User: The target is a site-specific integrase from Streptosporangiaceae.

Target sequence: MRGVRSPEVTAKIARHLQRFATWLADGLGHDRLSAVTPREVAAWRDHLAAAGNRGRDRRAAPMAAATVNNHLAHVSALFTWITAHAPDGLLRHGDPTKRVTLLPLAAP

Starting binder: MSEEEREEKLEIIKELLEDQRLLKRLYDYVKELKNEEEDEMDEETEEELKKILKLLEKRFKKIKKRNFKIIKKLLQ

Computed backbone of the complex, before any changes:
Amino acid sequence: MRGVRSPEVTAKIARHLQRFATWLADGLGHDRLSAVTPREVAAWRDHLAAAGNRGRDRRAAPMAAATVNNHLAHVSALFTWITAHAPDGLLRHGDPTKRVTLLPLAAP
Amino acid sequence: MSEEEREEKLEIIKELLEDQRLLKRLYDYVKELKNEEEDEMDEETEEELKKILKLLEKRFKKIKKRNFKIIKKLLQ
């Protein structure tokens, strides 16, 4: 797995994961990674699509569907990593990203 | 304190510690991603990743401190 992504992509992944952690605490009102449901991940997807670029800049364009889907993919990779590396990790709903539908991409 | 009340408190403590441990795993994952690319990383990108790790650590410390207060109160 070494050397397959650029440092810029790595930083992007880290930003997306930090946003997810903030959403758990501030958006959902809990900080329980073990209890995240597919419905809550879908709510995050929808939040990103509606307001994801507008935190500091209220005039920013809506987040593109492909960018929202990248956020979901990076969180899915986190849950895959947890499952593989955490023998005592107890995900109550399994990987909550597996049942979440991606946003349709705009036609070319 | 009733037996039912004791069981409820222990379950709350267990849930708090499980989430605390999983938040630590999020930090560890991001740190592992950074370490995998460290030799190829420019100074600006490295500083961004250090800043993100610091924010995650701060969140972990905040939650750990809050959980300690809750657990201490439950055990009194």

Expert: Every structure and outcome here is predicted, and none rests on a measurement.

User: Is the R25->L + K34->Y mutant worth pursuing for binding?

Expert: Yes, it is predicted to bind better, and it becomes the working design. In the binder's first helix, R25 lies against target W81 and A86, while L25 meets W81 and I82, a hydrophobic patch that plausibly suits leucine. Position 34 only grazes target T10 with either side chain, though neither mutation is tested alone.

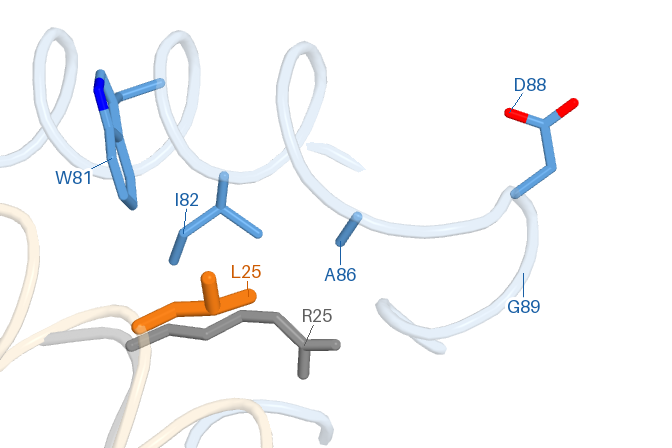
R25->L near target W81, I82 and A86, with the old side chain in gray, the new in orange and target residues in blue. Throughout, dashed lines are the polar contacts of just the one model drawn; the discussion ignores those that don't recur across predictions.

User: Would D19->Y + L26->Y bind less well than the working design?

Expert: Yes, it is predicted to bind less well. In the first helix, D19 hydrogen-bonds to target S34 and touches R32, while L26 rests on target L17 and L78. The mutant has no reliable placement. Lost hydrogen bonds or crowding by either ring could be responsible.

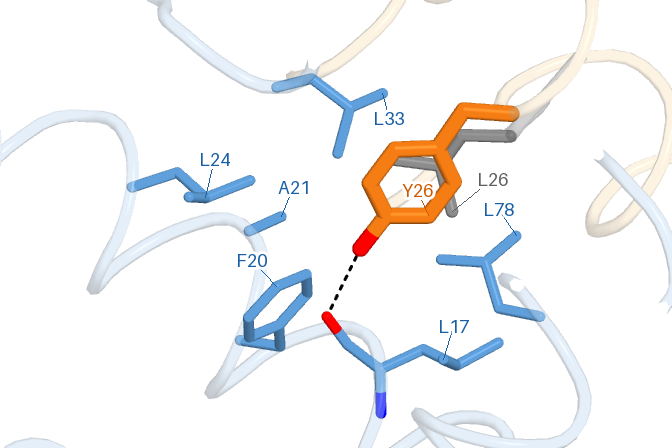
L26->Y among target L17, L33 and L78.

User: What would you expect from I52->T?

Expert: Expect weaker binding, likely. I52, in the second helix, sits against target A14, R15 and Q18. Threonine's contacts are uncertain, but a smaller, more polar side chain probably covers that stretch of target helix less well.

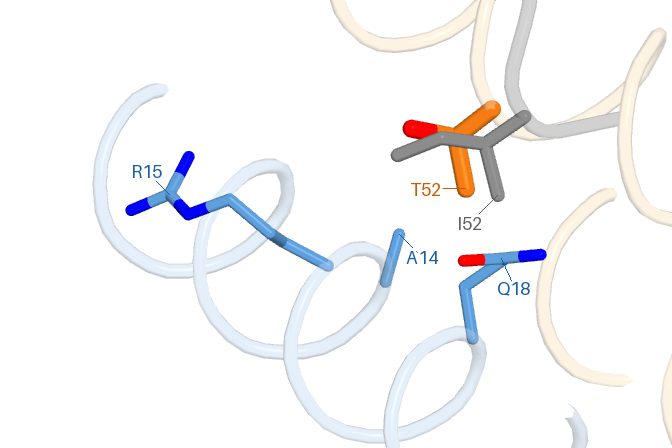
I52->T beside target A14, R15 and Q18.

User: Is E37->T + L55->P worth pursuing?

Expert: Not for binding, which is predicted to be about unchanged, so the working design stays. First-helix E37 skims the target's N-terminal segment, whereas T37 contacts target P7 and hydrogen-bonds to T10. In the second helix, proline loses L55's light touch on target Q18. Proline tends to disrupt helices, so a gain and a cost may cancel.

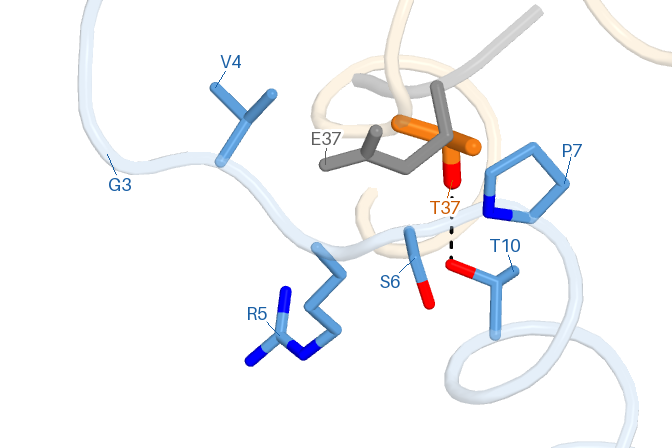
E37->T near target R5, S6, P7 and T10.

User: Would L33->Q + R59->F weaken binding relative to the working design?

Expert: Yes, weaker binding is predicted. Binder L33, in the first helix, contacts target I13, and R59, in the second, hydrogen-bonds to the backbone of target A21. The mutant cannot be placed with confidence. Glutamine makes a hydrophobic contact polar and phenylalanine cannot form that hydrogen bond, so either may contribute.

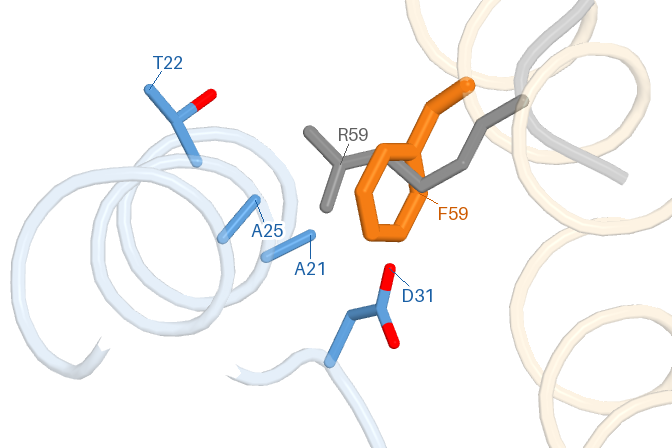
R59->F near target A21, T22, A25 and D31.

User: What should I expect with K58->E?

Expert: Expect roughly unchanged binding. Neither side chain at this second-helix position keeps in contact with the target, which probably explains why reversing the charge matters so little. The working design retains K58.

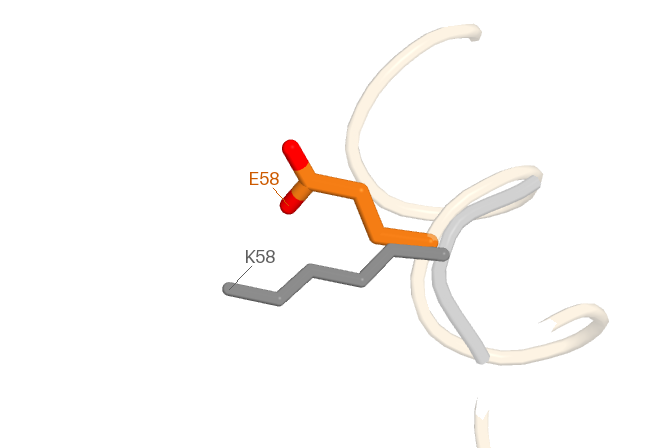
K58->E, with no target residue near enough to draw.

User: Is binder L33->F worth pursuing?

Expert: No, it is predicted to bind worse. Leucine meets target I13, while the phenylalanine mutant has no dependable binding geometry. Both residues are hydrophobic, which suggests that size or shape matters at this spot.

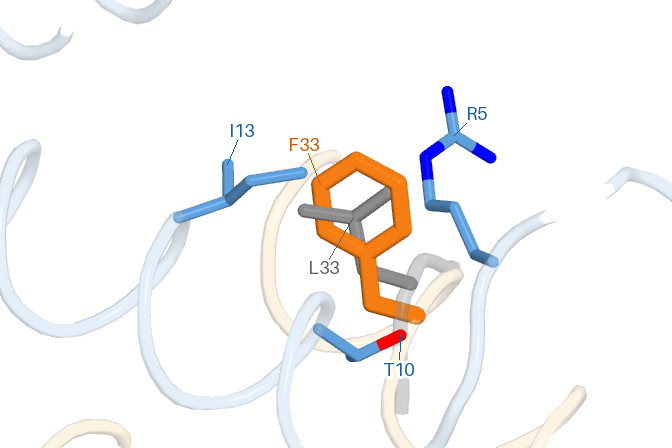
Binder L33->F near target R5, T10 and I13.

User: Would E48->D bind less well than the working design?

Expert: Yes, less well in the prediction. E48, in the second helix, lies along target R15 and forms a salt bridge with it. Aspartate keeps the charge but is one carbon shorter. It may reach the arginine poorly, although its contacts are unresolved.

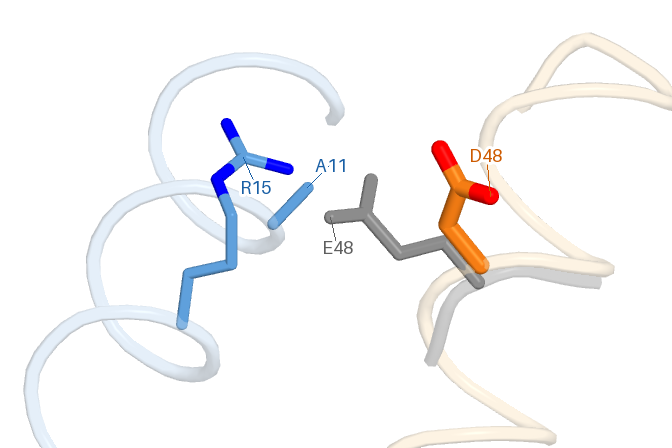
E48->D beside target A11 and R15.

User: What would you expect if Y29->H were applied?

Expert: Binding is expected to weaken. Y29, in the first helix, nestles against target L17, L78 and W81. No trustworthy arrangement emerges for histidine, whose smaller, more polar ring is probably a poorer partner for this hydrophobic cluster.

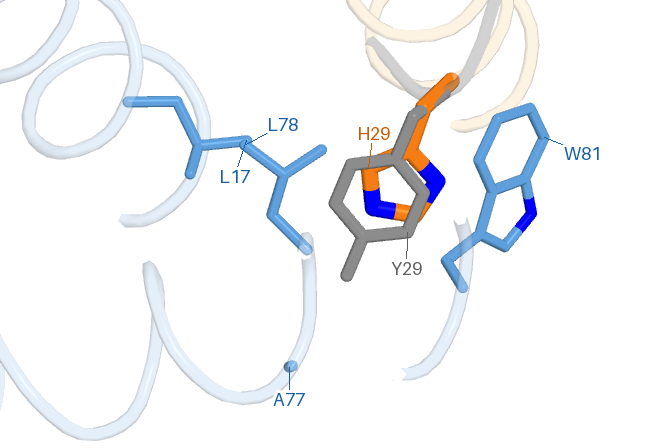
Y29->H among target L17, A77, L78 and W81.

User: Is the binder's L33->Y mutant worth pursuing?

Expert: No, its predicted binding is far worse. Leucine's contact with target I13 gives way to an uncertain placement. Tyrosine may share phenylalanine's difficulty in fitting, while adding a hydroxyl that needs water or a hydrogen-bond partner.

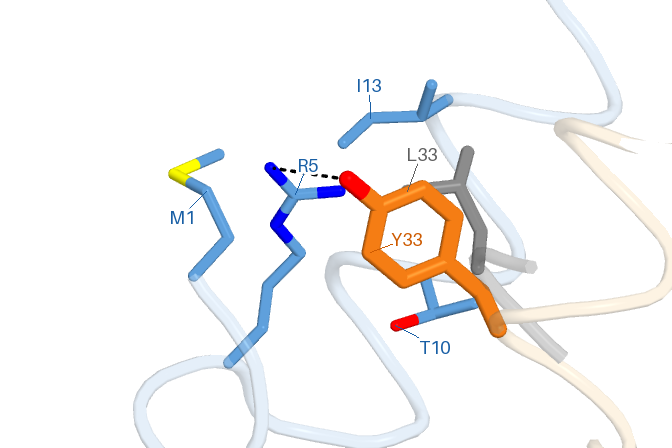
Binder L33->Y near target M1, R5, T10 and I13.

User: Would L56->K bind less well than the working design?

Expert: Yes, far less well by prediction. Second-helix L56 only brushes target A21, and the mutant's placement is unreliable, so contacts alone do not explain so large a drop. Lysine may bring a charge into a partly buried space or disturb the binder's own packing.

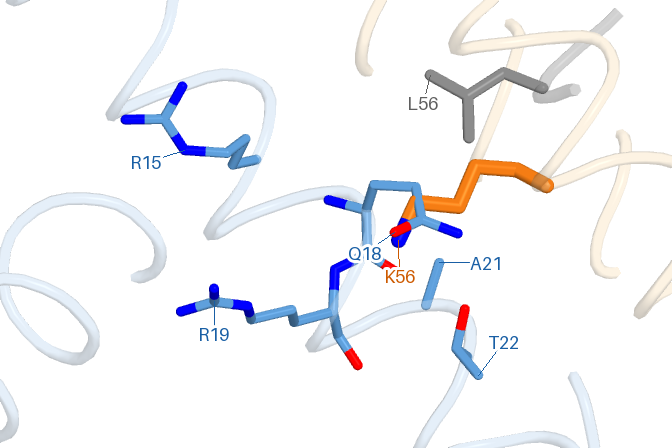
L56->K laid onto the earlier design's pose, near target Q18, A21 and T22.

User: What would you expect from binder L33->N?

Expert: Expect weaker binding, probably. Asparagine's contacts cannot be assigned, but it is close to leucine in size and polar, so it likely makes a poor neighbor for target I13. Together with the aromatic mutants, this suggests a preference for a moderately sized aliphatic side chain.

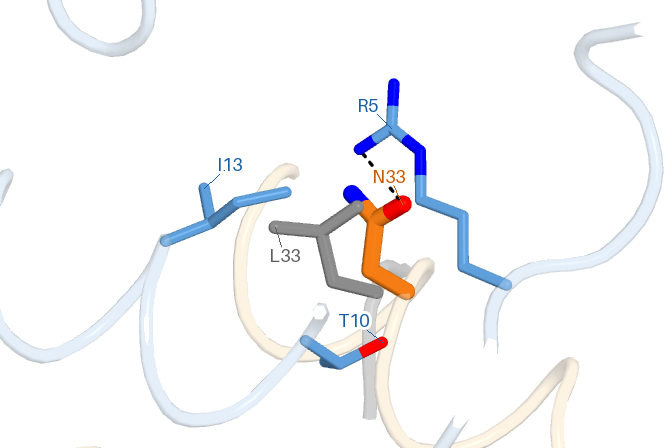
Binder L33->N near target R5, T10 and I13.

User: Is D19->W + L49->Q worth pursuing?

Expert: No, it is predicted to bind far worse. D19 hydrogen-bonds to target S34, and second-helix L49 contacts target A11. The mutant yields no convincing complex. Tryptophan replaces a small hydrogen-bond acceptor with a bulky ring, and glutamine puts a polar group by a nonpolar surface, but their effects cannot be separated.

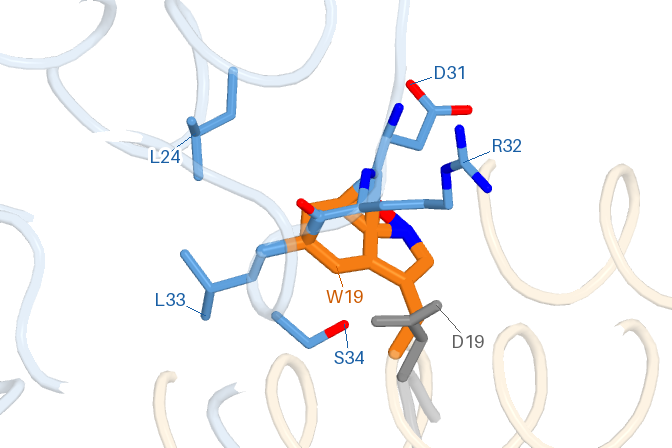
D19->W near target D31, R32, L33 and S34.

User: Would E36->Q bind less well than the working design?

Expert: No, it is predicted to bind about as well, and it is not carried forward. In the first helix, E36's salt bridge to target R5 becomes a hydrogen bond from Q36. A neutral polar partner of the same length appears sufficient.

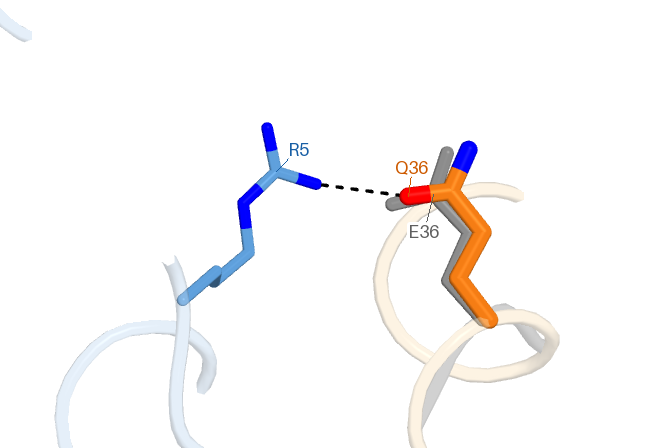
E36->Q beside target R5.

User: What should I expect with L22->V + Y29->I?

Expert: Expect much weaker binding. First-helix L22 touches target L33, S34, I82, L90 and L91, while Y29 sits against target L17, L78 and W81. The new contacts are uncertain. Losing the tyrosine is a plausible cause given Y29->H, but both replacements are also beta-branched, which helices tend to disfavor, and neither is isolated.

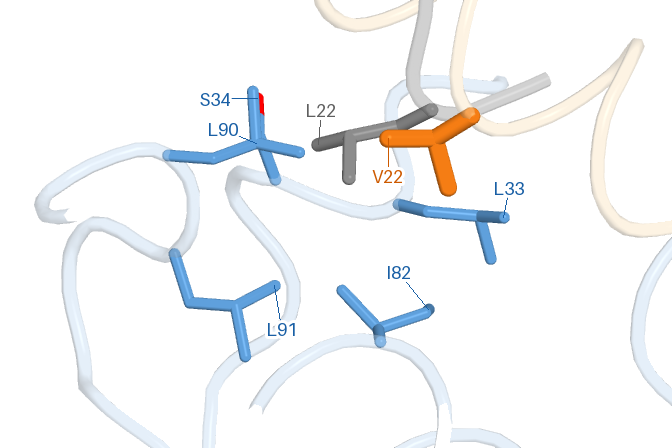
L22->V among target L33, S34, I82, L90 and L91.

User: Is L56->F worth pursuing?

Expert: Not for binding; the prediction is about the same, so L56 stays. Where leucine grazes target A21, phenylalanine lies against L17, Q18 and A21, but binder L25 loses its contact with target I82. These changes may offset each other. Position 56 seems to tolerate hydrophobic bulk much better than lysine's charge.

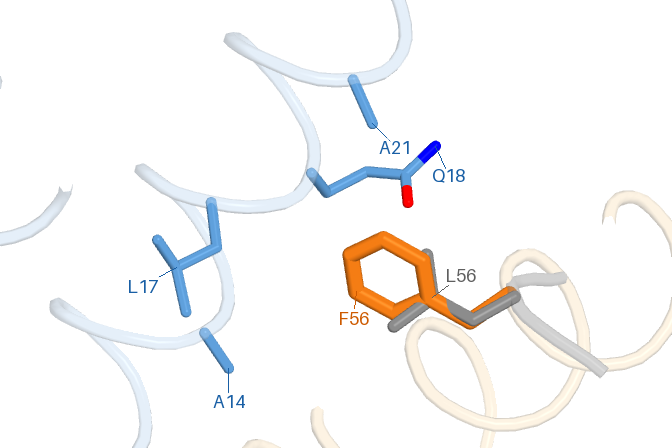
L56->F beside target L17, Q18 and A21.

User: Would L49->V bind less well than the working design?

Expert: No, it is predicted to bind far better, and V49 joins the working design. Both side chains contact target A11, and M41 in the binder's loop gains a contact with target T10. The shorter valine may let this end of the binder settle more snugly, though the small change in contacts does not fully explain the gain.

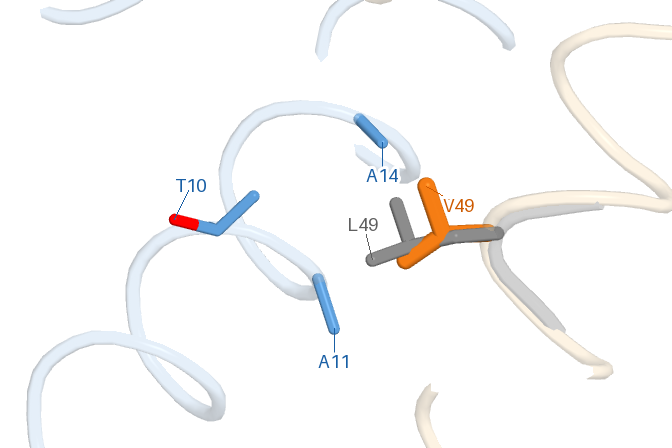
L49->V near target T10, A11 and A14.

User: What would you expect from L22->A?

Expert: Expect much stronger binding, and A22 enters the working design. Alanine keeps leucine's contacts with target L33 and S34 but gives up I82, L90 and L91. Nearby, binder E18 and D19 gain salt bridges to target R92 in place of E15's, and binder R21 meets target L90. Binder D19 loses its hydrogen bond to the backbone of target S34, and binder L25 loses target W81. Removing bulk plausibly lets the first helix sit better against the target loop carrying L90 and R92.

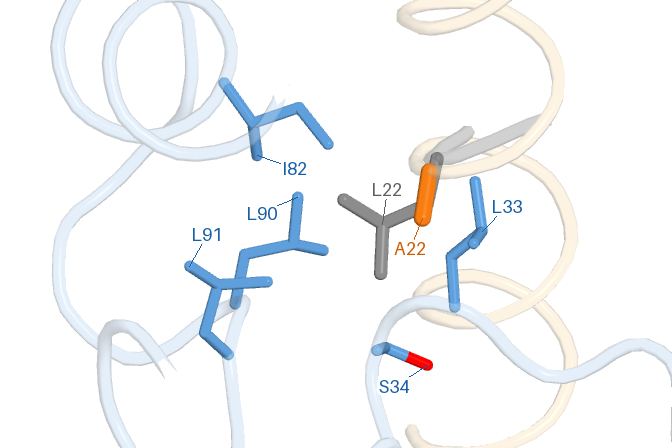
L22->A near target L33, S34, I82, L90 and L91.

User: Which design is best overall?

Expert: The one carrying L22->A + R25->L + K34->Y + L49->V. It has a confidently modelled interface and is predicted to bind far better than the starting binder.

Final sequence: MSEEEREEKLEIIKELLEDQRALKLLYDYVKELYNEEEDEMDEETEEEVKKILKLLEKRFKKIKKRNFKIIKKLLQ

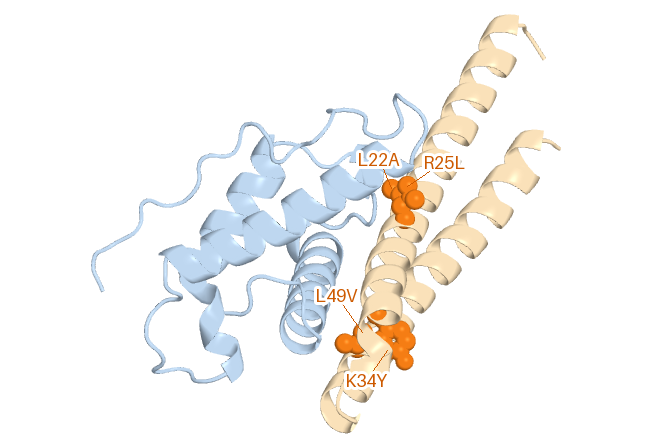
The whole final complex, with the target in pale blue, the binder in pale orange and side chains that differ from the start as orange spheres.

User: What does this target want from a binder?

Expert: The predictions favor a hydrophobic face on the first helix. Binder L26 and Y29 cover target L17 and L78, with Y29 also reaching W81, and binder L33 meets target I13. Binder L25 adds target I82 and A86, though its benefit is seen only together with Y34. On the second helix, they favor isoleucine at 52, against target A14, R15 and Q18, and leucine or phenylalanine at 56.

Around that face, they favor acidic partners for target arginines: binder E48, at full glutamate length, for R15, and binder E18 and D19 for R92, with D19 also hydrogen-bonding to target S34. Binder position 36 tolerates glutamine, and 58 tolerates glutamate.

The largest predicted gains come from smaller nonpolar side chains, alanine at binder position 22 and valine at 49, whereas added contacts alone need not help. The predictions argue against aromatic or polar replacements for binder L33, giving up tyrosine at 29, aspartate at 48, threonine at 52 and lysine at 56.